# A minibinder against a heavy-metal-associated domain

The target was a heavy-metal-associated domain-containing protein, possibly represented here by a single domain. The site comprised a cysteine-bearing loop, the helix following it and the end of another helix.

Target sequence: MVAILGLGMAHAATPTTAVLHAANMTCPSCSVTIKKALSRIAGVTSSKVDLKAETVTVTFDADRTTESTLARTVTEAGFPATAQNHGG

Starting minibinder, 89 residues: SLRKRVIRLYKEYLKIYEAGDSEDDRIVAADLRDSIRKARKMRDGQKISQRFIIFIRALSKLIRLEGIDQKLAEEFKEVGDRYQAMRNQ

Modelled complex:
């Protein structure tokens, strides 16, 4: 009982940042597509697309989503993406 | 004729975004206007770039995510697939 309530209440929404490399981001409106797709994920608070660097920087709540879900979402939007810090 | 079809689709979608005025709406509208200008200038025999196809496919996804016009999203997808098939030849 204590662990469930204490963990949920004490676990502050500390923003976590992931950087994804995403291919095919060749247009300004590509960034709109990517940001729209990510905004539908629970826990994502913001995202920024850098077209020149081919990166998507996502701020999110790690209790609600994961880097792999973020990368999959961007990939399914048409921009093959991987988490750049993924050991592998 | 595929070129004429994609220009028609761009114009249909642009009409939706001209009614909206968010920052993202303005970005998409500007890209649509630029894409219409580029498509009108396409020459006979011009090689279809992957960037051109990526843009069309990205629009299809955006329309689907917006949930405003499933048929328009499918039409963009079909045009993108046809251009991809032409490029793969």
């Amino acid at each position: 009982m204590v662990a469930i309530l204490g963990l949920g209440m004490a676990h502050a929404a500390t923003p976590t940042t992931a950087v994804l490399h995403a291919a095919n981001m060749t247009c300004p409106s590509c960034s709109v597509t990517i940001k729209k797709a990510l905004s539908r994920i629970a826990g994502v608070t913001s995202s920024k697309v850098d077209l020149k660097a081919e990166t998507v920087t996502v701020t999110f709540d790690a209790d609600r989503t994961t880097e792999s879900t973020l990368a999959r979402t961007v990939t399914e939007a048409g921009f093959p993406a991987t988490a750049q810090n993924h050991g592998g | 004729s595929l070129r004429k079809r994609v220009i028609r689709l761009y114009k249909e979608y642009l009409k939706i975004y001209e009614a909206g005025d968010s920052e993202d709406d303005r970005i998409v509208a500007a890209d649509l206007r630029d894409s219409i200008r580029k498509a009108r200038k396409m020459r006979d025999g011009q090689k279809i770039s992957q960037r051109f196809i990526i843009f069309i496919r990205a629009l299809s996804k955006l329309i689907r995510l917006e949930g405003i016009d499933q048929k328009l999203a499918e039409e963009f997808k079909e045009v993108g697939d046809r251009y991809q098939a032409m490029r793969n030849q």

Nothing was measured experimentally; all structures and binding effects were computational predictions. Each round altered the current lead, the best design up to that point. Substituted residues always belong to the binder, and their contact partners to the target.

## Around the target's cysteine loop

Round 1 tried D31Y/R51H. Asp31, in binder helix 2, lay against target Pro28 and hydrogen-bonded to the backbone and side chain of Ser29, while Arg51, in helix 3, touched Thr26. The modelled interaction got much weaker. His51 kept its partner, but Tyr31 rested on Cys27 and Pro28 without hydrogen bonds, and binder Ile27 lost Ser29. A small carboxylate suits the exposed donors at the start of a helix, so losing Asp31 was the likelier cause.

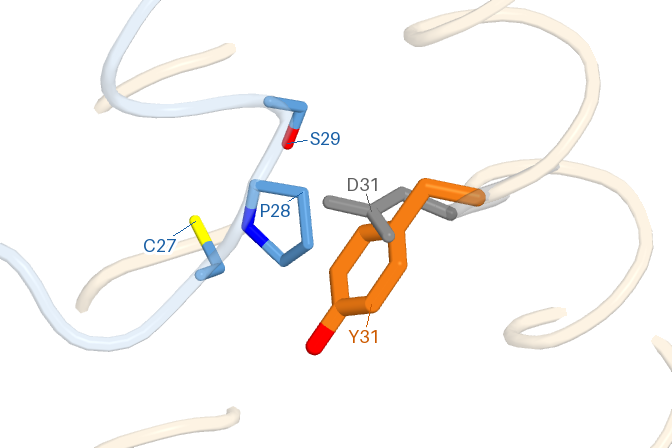
D31Y beside target Cys27, Pro28 and Ser29, with the old side chain gray, the new one orange and target residues blue. Dashes in these pictures mark polar contacts in a single prediction; a bond that most other predictions lack is treated as absent in the text.

Round 2 made I54M/E66L in helix 3, where Ile54 touched target Asn24 and Glu66 grazed Lys36. This variant came out far behind in the prediction. Met54 retained Asn24 and Leu66 settled against Lys36, but binder Ala58 lost its backbone hydrogen bond to Thr33, and binder Leu65 lost Lys36. The helix may have sat less snugly.

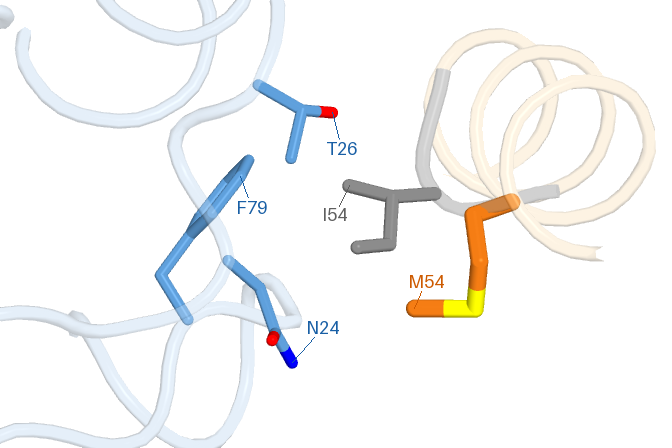
I54M with target Asn24, Thr26 and Phe79.

In round 3, R51P/F55L replaced the arginine on target Thr26 and the phenylalanine on Cys27. The pair was predicted to improve binding greatly, and the variant became the current lead. Pro51 and Leu55 kept the same partners, while binder Ile27 lost Ser29, so the contacts did not explain the gain. Smaller side chains may have fitted the loop better, and proline is often tolerated near the start of a helix, but neither substitution was tested alone.

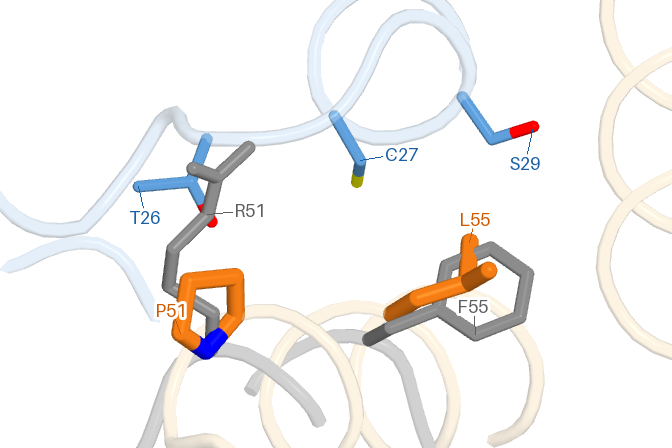
R51P/F55L with target Thr26, Cys27 and Ser29.

## Along the target's helices

Round 4 introduced L62S/E66Y. Leu62, in helix 3, lay across target Val32, Thr33 and Lys36, whereas Glu66 only brushed Lys36. The result was expected to be a much weaker binder. It could not be placed reliably on the target, leaving its contacts unknown. Serine plausibly removed a central hydrophobic anchor, although the tyrosine may have contributed.

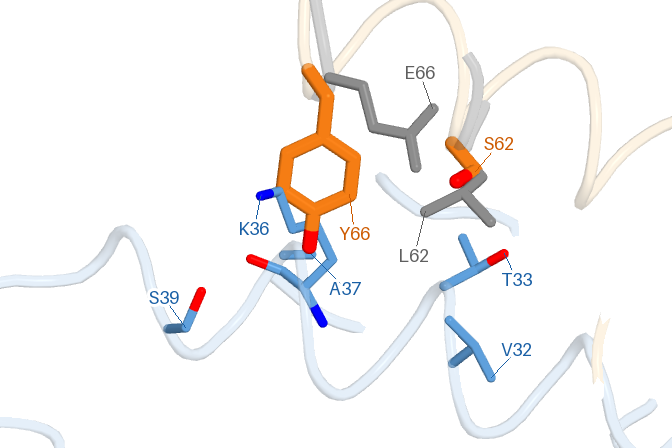
L62S/E66Y laid onto the earlier design's pose, with target Val32, Thr33, Lys36, Ala37 and Ser39.

Round 5 tested I54K/K61I. Ile54 contacted target Asn24, and Lys61, further along helix 3, rested on Thr33 and Ala77. These substitutions were predicted to impair binding severely. Both new residues kept those partners, so the contacts offered no explanation. A flexible, charged lysine may have been a poor stand-in for the compact isoleucine at 54.

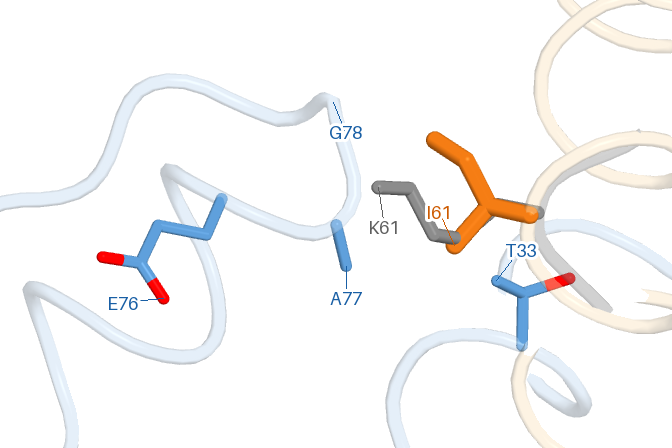
K61I with target Thr33, Glu76, Ala77 and Gly78.

D24I/L65M followed in round 6. Asp24, in helix 2, touched target Val32 and formed a salt bridge with Lys35; Leu65, in helix 3, met Lys36, Ala37 and Arg40. The modelled interaction got weaker. Ile24 kept only Val32, while Met65 added Thr33 as binder Lys61 lost it. Giving up the charge pair probably outweighed any benefit from methionine's reach.

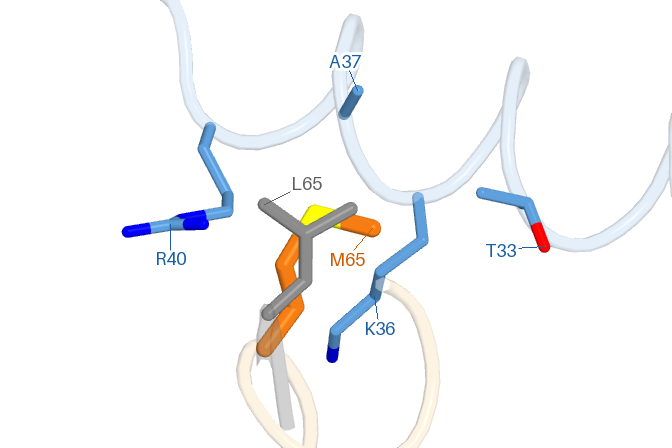
L65M with target Thr33, Lys36, Ala37 and Arg40.

Round 7, P51T/L65D, changed the proline on target Thr26 and the leucine spanning Lys36, Ala37 and Arg40. Predicted binding was about the same, and the current lead stayed. Thr51 still touched Thr26. Asp65 gave up Ala37 but formed a salt bridge with Arg40, while binder Lys61 now lay near that like-charged arginine. The new attraction may have been offset by repulsion and lost packing.

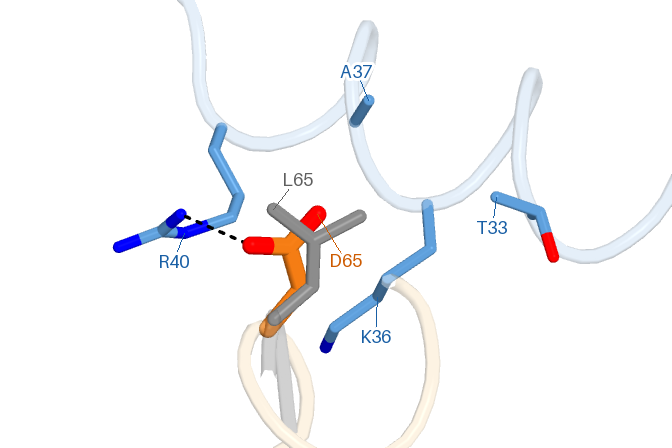
L65D with target Thr33, Lys36, Ala37 and Arg40.

Round 8 made I27K/E66K. Ile27, in helix 2, nestled against target Pro28 and Val32, and Glu66 scarcely reached Lys36. The variant came out far behind in the prediction. The binder shifted, with Lys66 against Lys36 and Arg40, and Lys27 lacking a steady partner. Lysine probably suited neither the nonpolar patch nor the positively charged stretch.

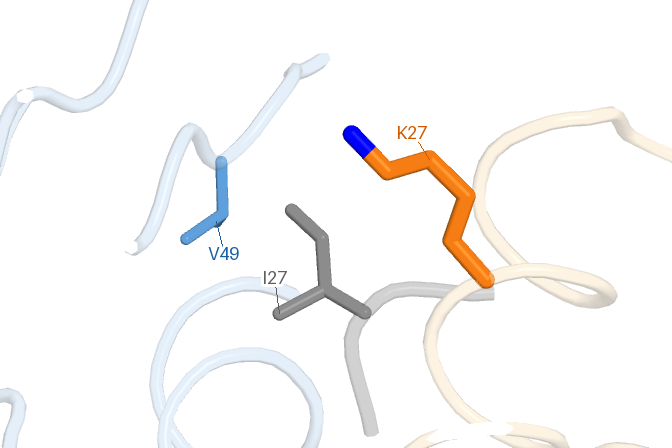
I27K with target Val49, the old binder laid onto the new pose.

## Binder helix 3 and its partners

In round 9, L55M/R64E replaced the leucine on target Cys27 and an arginine with no lasting target contact. The prediction was essentially level, and neither substitution was kept. Met55 still met Cys27, Glu64 stayed clear of the target, and the backbone of binder Leu65 gained a hydrogen bond to Arg40. The cysteine apparently accepted either nonaromatic, hydrophobic neighbour.

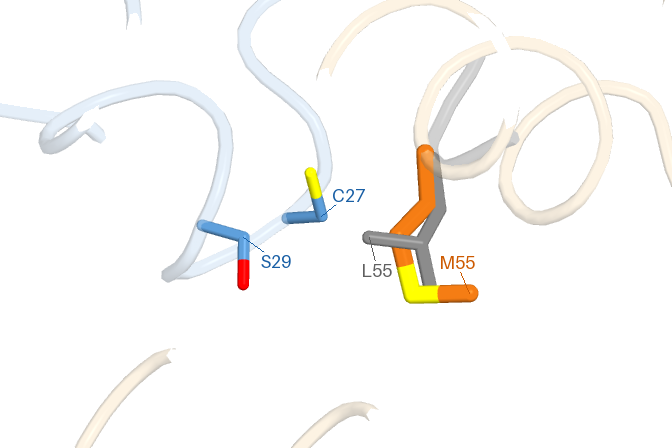
L55M with target Cys27 and Ser29.

Round 10 tried I54A/L59F, where Ile54 leaned on target Asn24 and Leu59 skimmed Ser29. The modelled interaction became much weaker. Ala54 had no steady contact, while Phe59 pressed against Ser29. Lost packing at the loop, crowding by the ring, or both could have been responsible.

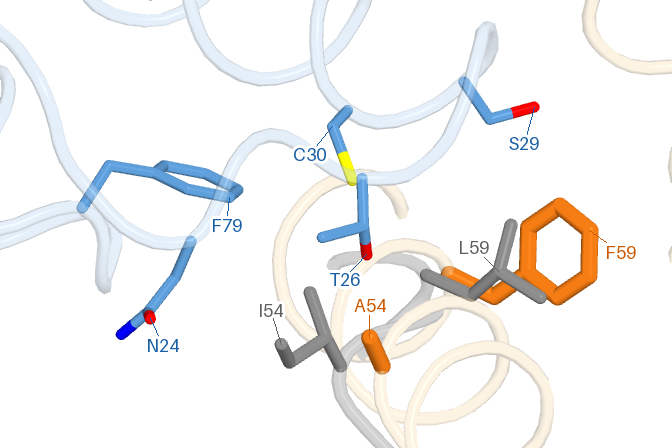
I54A/L59F with target Asn24, Thr26, Ser29, Cys30 and Phe79.

Round 11 brought I54F/K61R, altering the isoleucine on target Asn24 and the lysine on Thr33 and Ala77. This design was expected to be a far weaker binder. Both positions kept their partners, and binder Leu65 gained the backbone hydrogen bond to Arg40, so the contacts left the decline unexplained. A ring may have been the wrong shape for position 54.

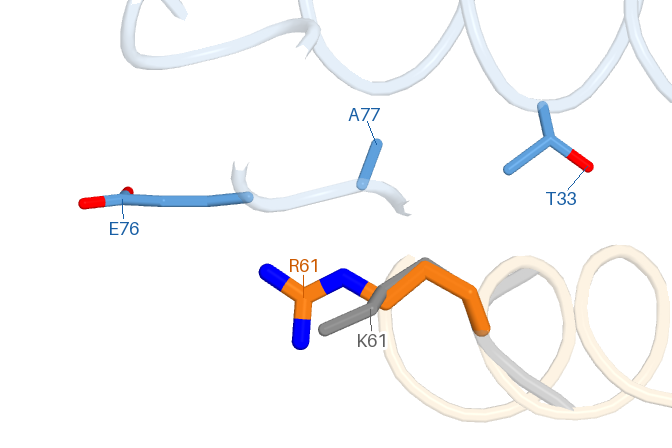
K61R with target Thr33, Glu76 and Ala77.

Round 12 tested K61R/L65W. Lys61 touched target Thr33 and Ala77, and Leu65 touched Lys36, Ala37 and Arg40. The combination was predicted to impair binding. Trp65 spread onto Thr33 and Ala77 as well, while binder Arg61 and Leu62 both lost Thr33. The large indole seemed to gain its contacts at its neighbours' expense.

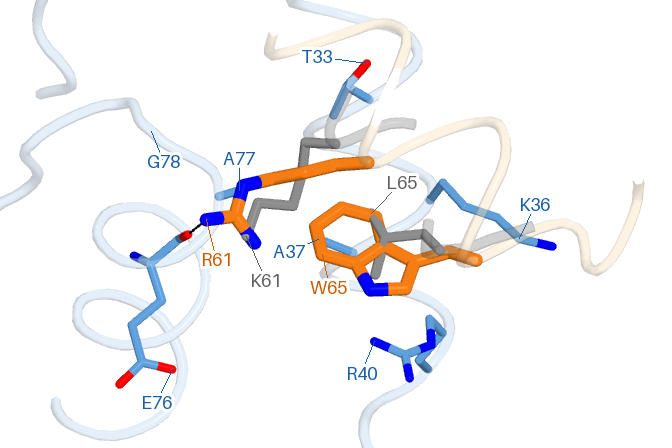
K61R/L65W with target Thr33, Lys36, Ala37, Arg40, Glu76, Ala77 and Gly78.

In round 13, I54N/K61F again replaced the isoleucine on target Asn24 and the lysine on Thr33 and Ala77. It came out far behind in the prediction. Asn54 hydrogen-bonded to Thr26 and the Asn24 backbone, and Phe61 added Glu76. Elsewhere in the binder, Leu65 gained its backbone bond to Arg40, but Leu62 lost Val32. New hydrogen bonds must repay the cost of shedding water, and these may not have compensated for lost nonpolar packing.

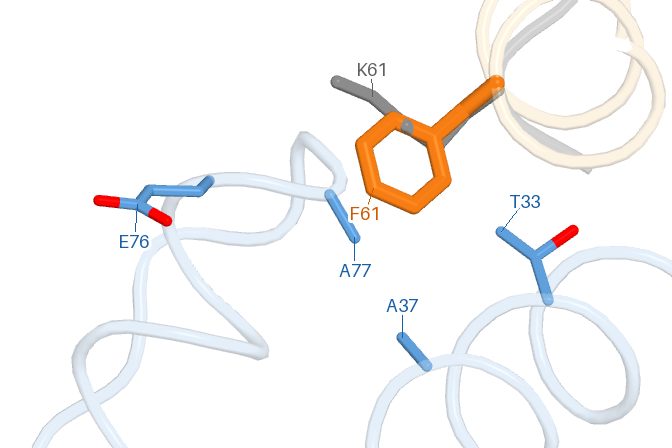
K61F with target Thr33, Ala37, Glu76 and Ala77.

## Behind and across the binding face

Round 14 made Y17V/I48V. Neither Tyr17, in helix 1, nor Ile48, in a loop, touched the target consistently. The modelled interaction got stronger, and this variant became the current lead. The valines made no steady target contact either, though binder Leu65 gained the backbone hydrogen bond to Arg40. Altered packing within the binder may have positioned helix 3 better, through either substitution or both.

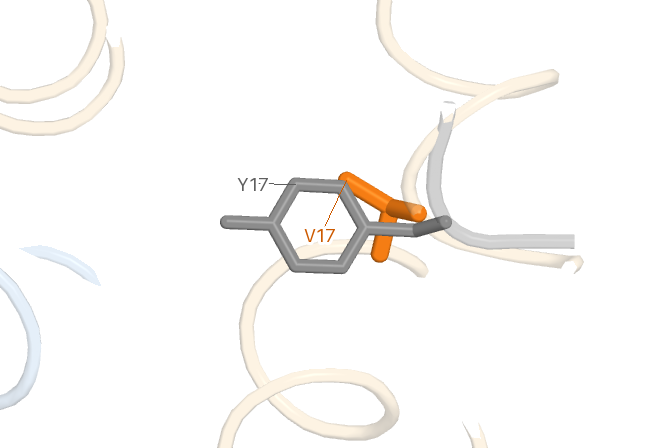
Y17V, with no target residue close enough to be drawn.

Round 15 introduced A58G/L59Y in helix 3. Ala58 sat against target Cys30 and made a backbone hydrogen bond with Thr33, while Leu59 grazed Ser29. The pair was predicted to impair binding greatly. Gly58 only brushed Thr33, and Tyr59 hardly reached Ser29. Binder Ile27 regained Ser29, but binder Leu65 lost its hydrogen bond to Arg40. Glycine removes a methyl group and tends to loosen helices, which may explain the loss, although the tyrosine could have shared the blame.

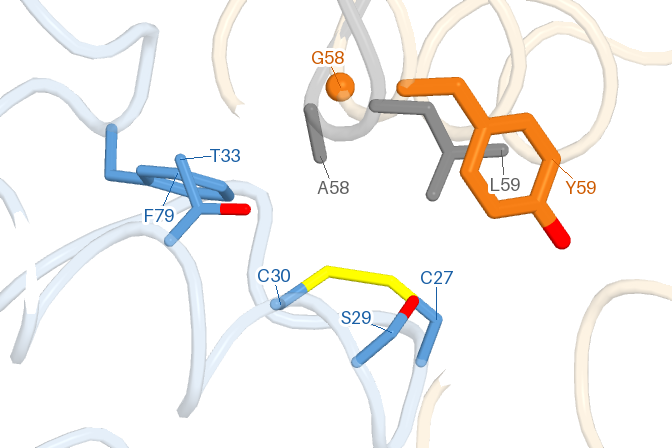
A58G/L59Y with target Cys27, Ser29, Cys30, Thr33 and Phe79.

Round 16, P51S/K61R, changed the proline on target Thr26 and the lysine on Thr33 and Ala77. Expected binding was roughly unchanged, so the current lead stood. Ser51 made only glancing contact with Thr26, Arg61 kept both partners, and binder Leu65 lost its hydrogen bond to Arg40. Arginine thus seemed tolerable at 61, pointing to Phe54 and Trp65 as the likelier problems in rounds 11 and 12.

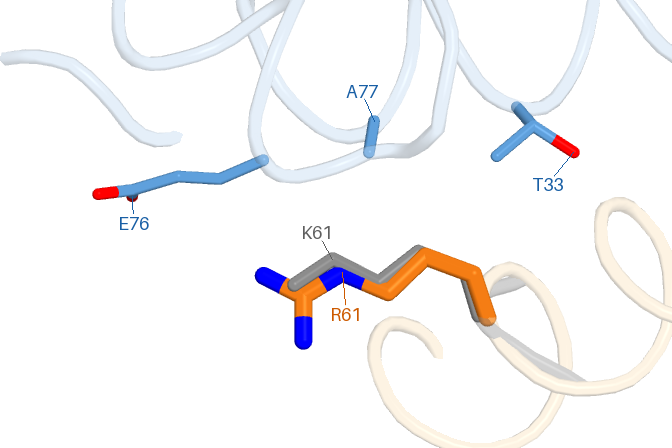
K61R with target Thr33, Glu76 and Ala77.

## The interface as a whole

The best design came from round 14 and carried Y17V/I48V/R51P/F55L. It was expected to be a much stronger binder than the start, and its interface was predicted with confidence.

Final sequence: SLRKRVIRLYKEYLKIVEAGDSEDDRIVAADLRDSIRKARKMRDGQKVSQPFIILIRALSKLIRLEGIDQKLAEEFKEVGDRYQAMRNQ

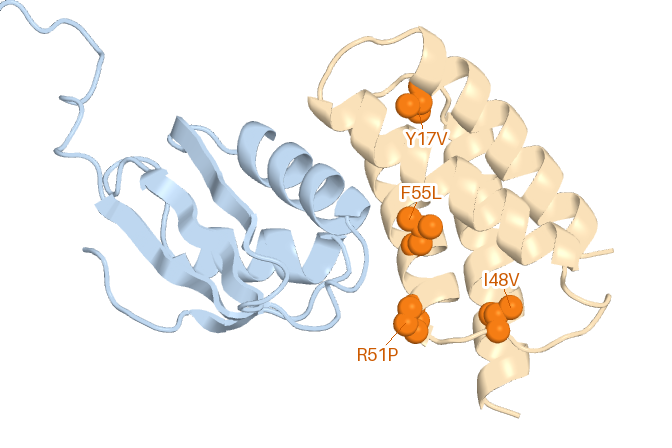
The final complex, with the target pale blue, the binder pale orange and side chains that differ from the start as orange spheres.

Because substitutions came in pairs, preferences at single positions remained inferences. On binder helix 2, the predictions favored a hydrophobic patch flanked by carboxylates: Ile27 and Val28 on target Val32, Asp24 paired with target Lys35, and Asp31 hydrogen-bonded to target Ser29.

On helix 3, they favored modestly sized nonpolar side chains: Ile54 on target Asn24, leucine or methionine at 55 on Cys27, Ala58 on Cys30, and Leu62 across Val32, Thr33 and Lys36. Position 51 accepted proline, threonine or serine, and position 61 lysine or arginine. Position 65 took leucine, or an aspartate paired with target Arg40. Away from the interface, valines at 17 and 48 were favored together.

The changes to avoid, by these predictions, were replacing Ile54, removing either interface aspartate, putting a charge at 27, glycine at 58 or serine at 62, and adding aromatic bulk at 59 or 65. Every variant that replaced binder Glu66, beside target Lys36, also fell far behind. Overall, the predictions favored close fit and matched charges over larger side chains with extra contacts.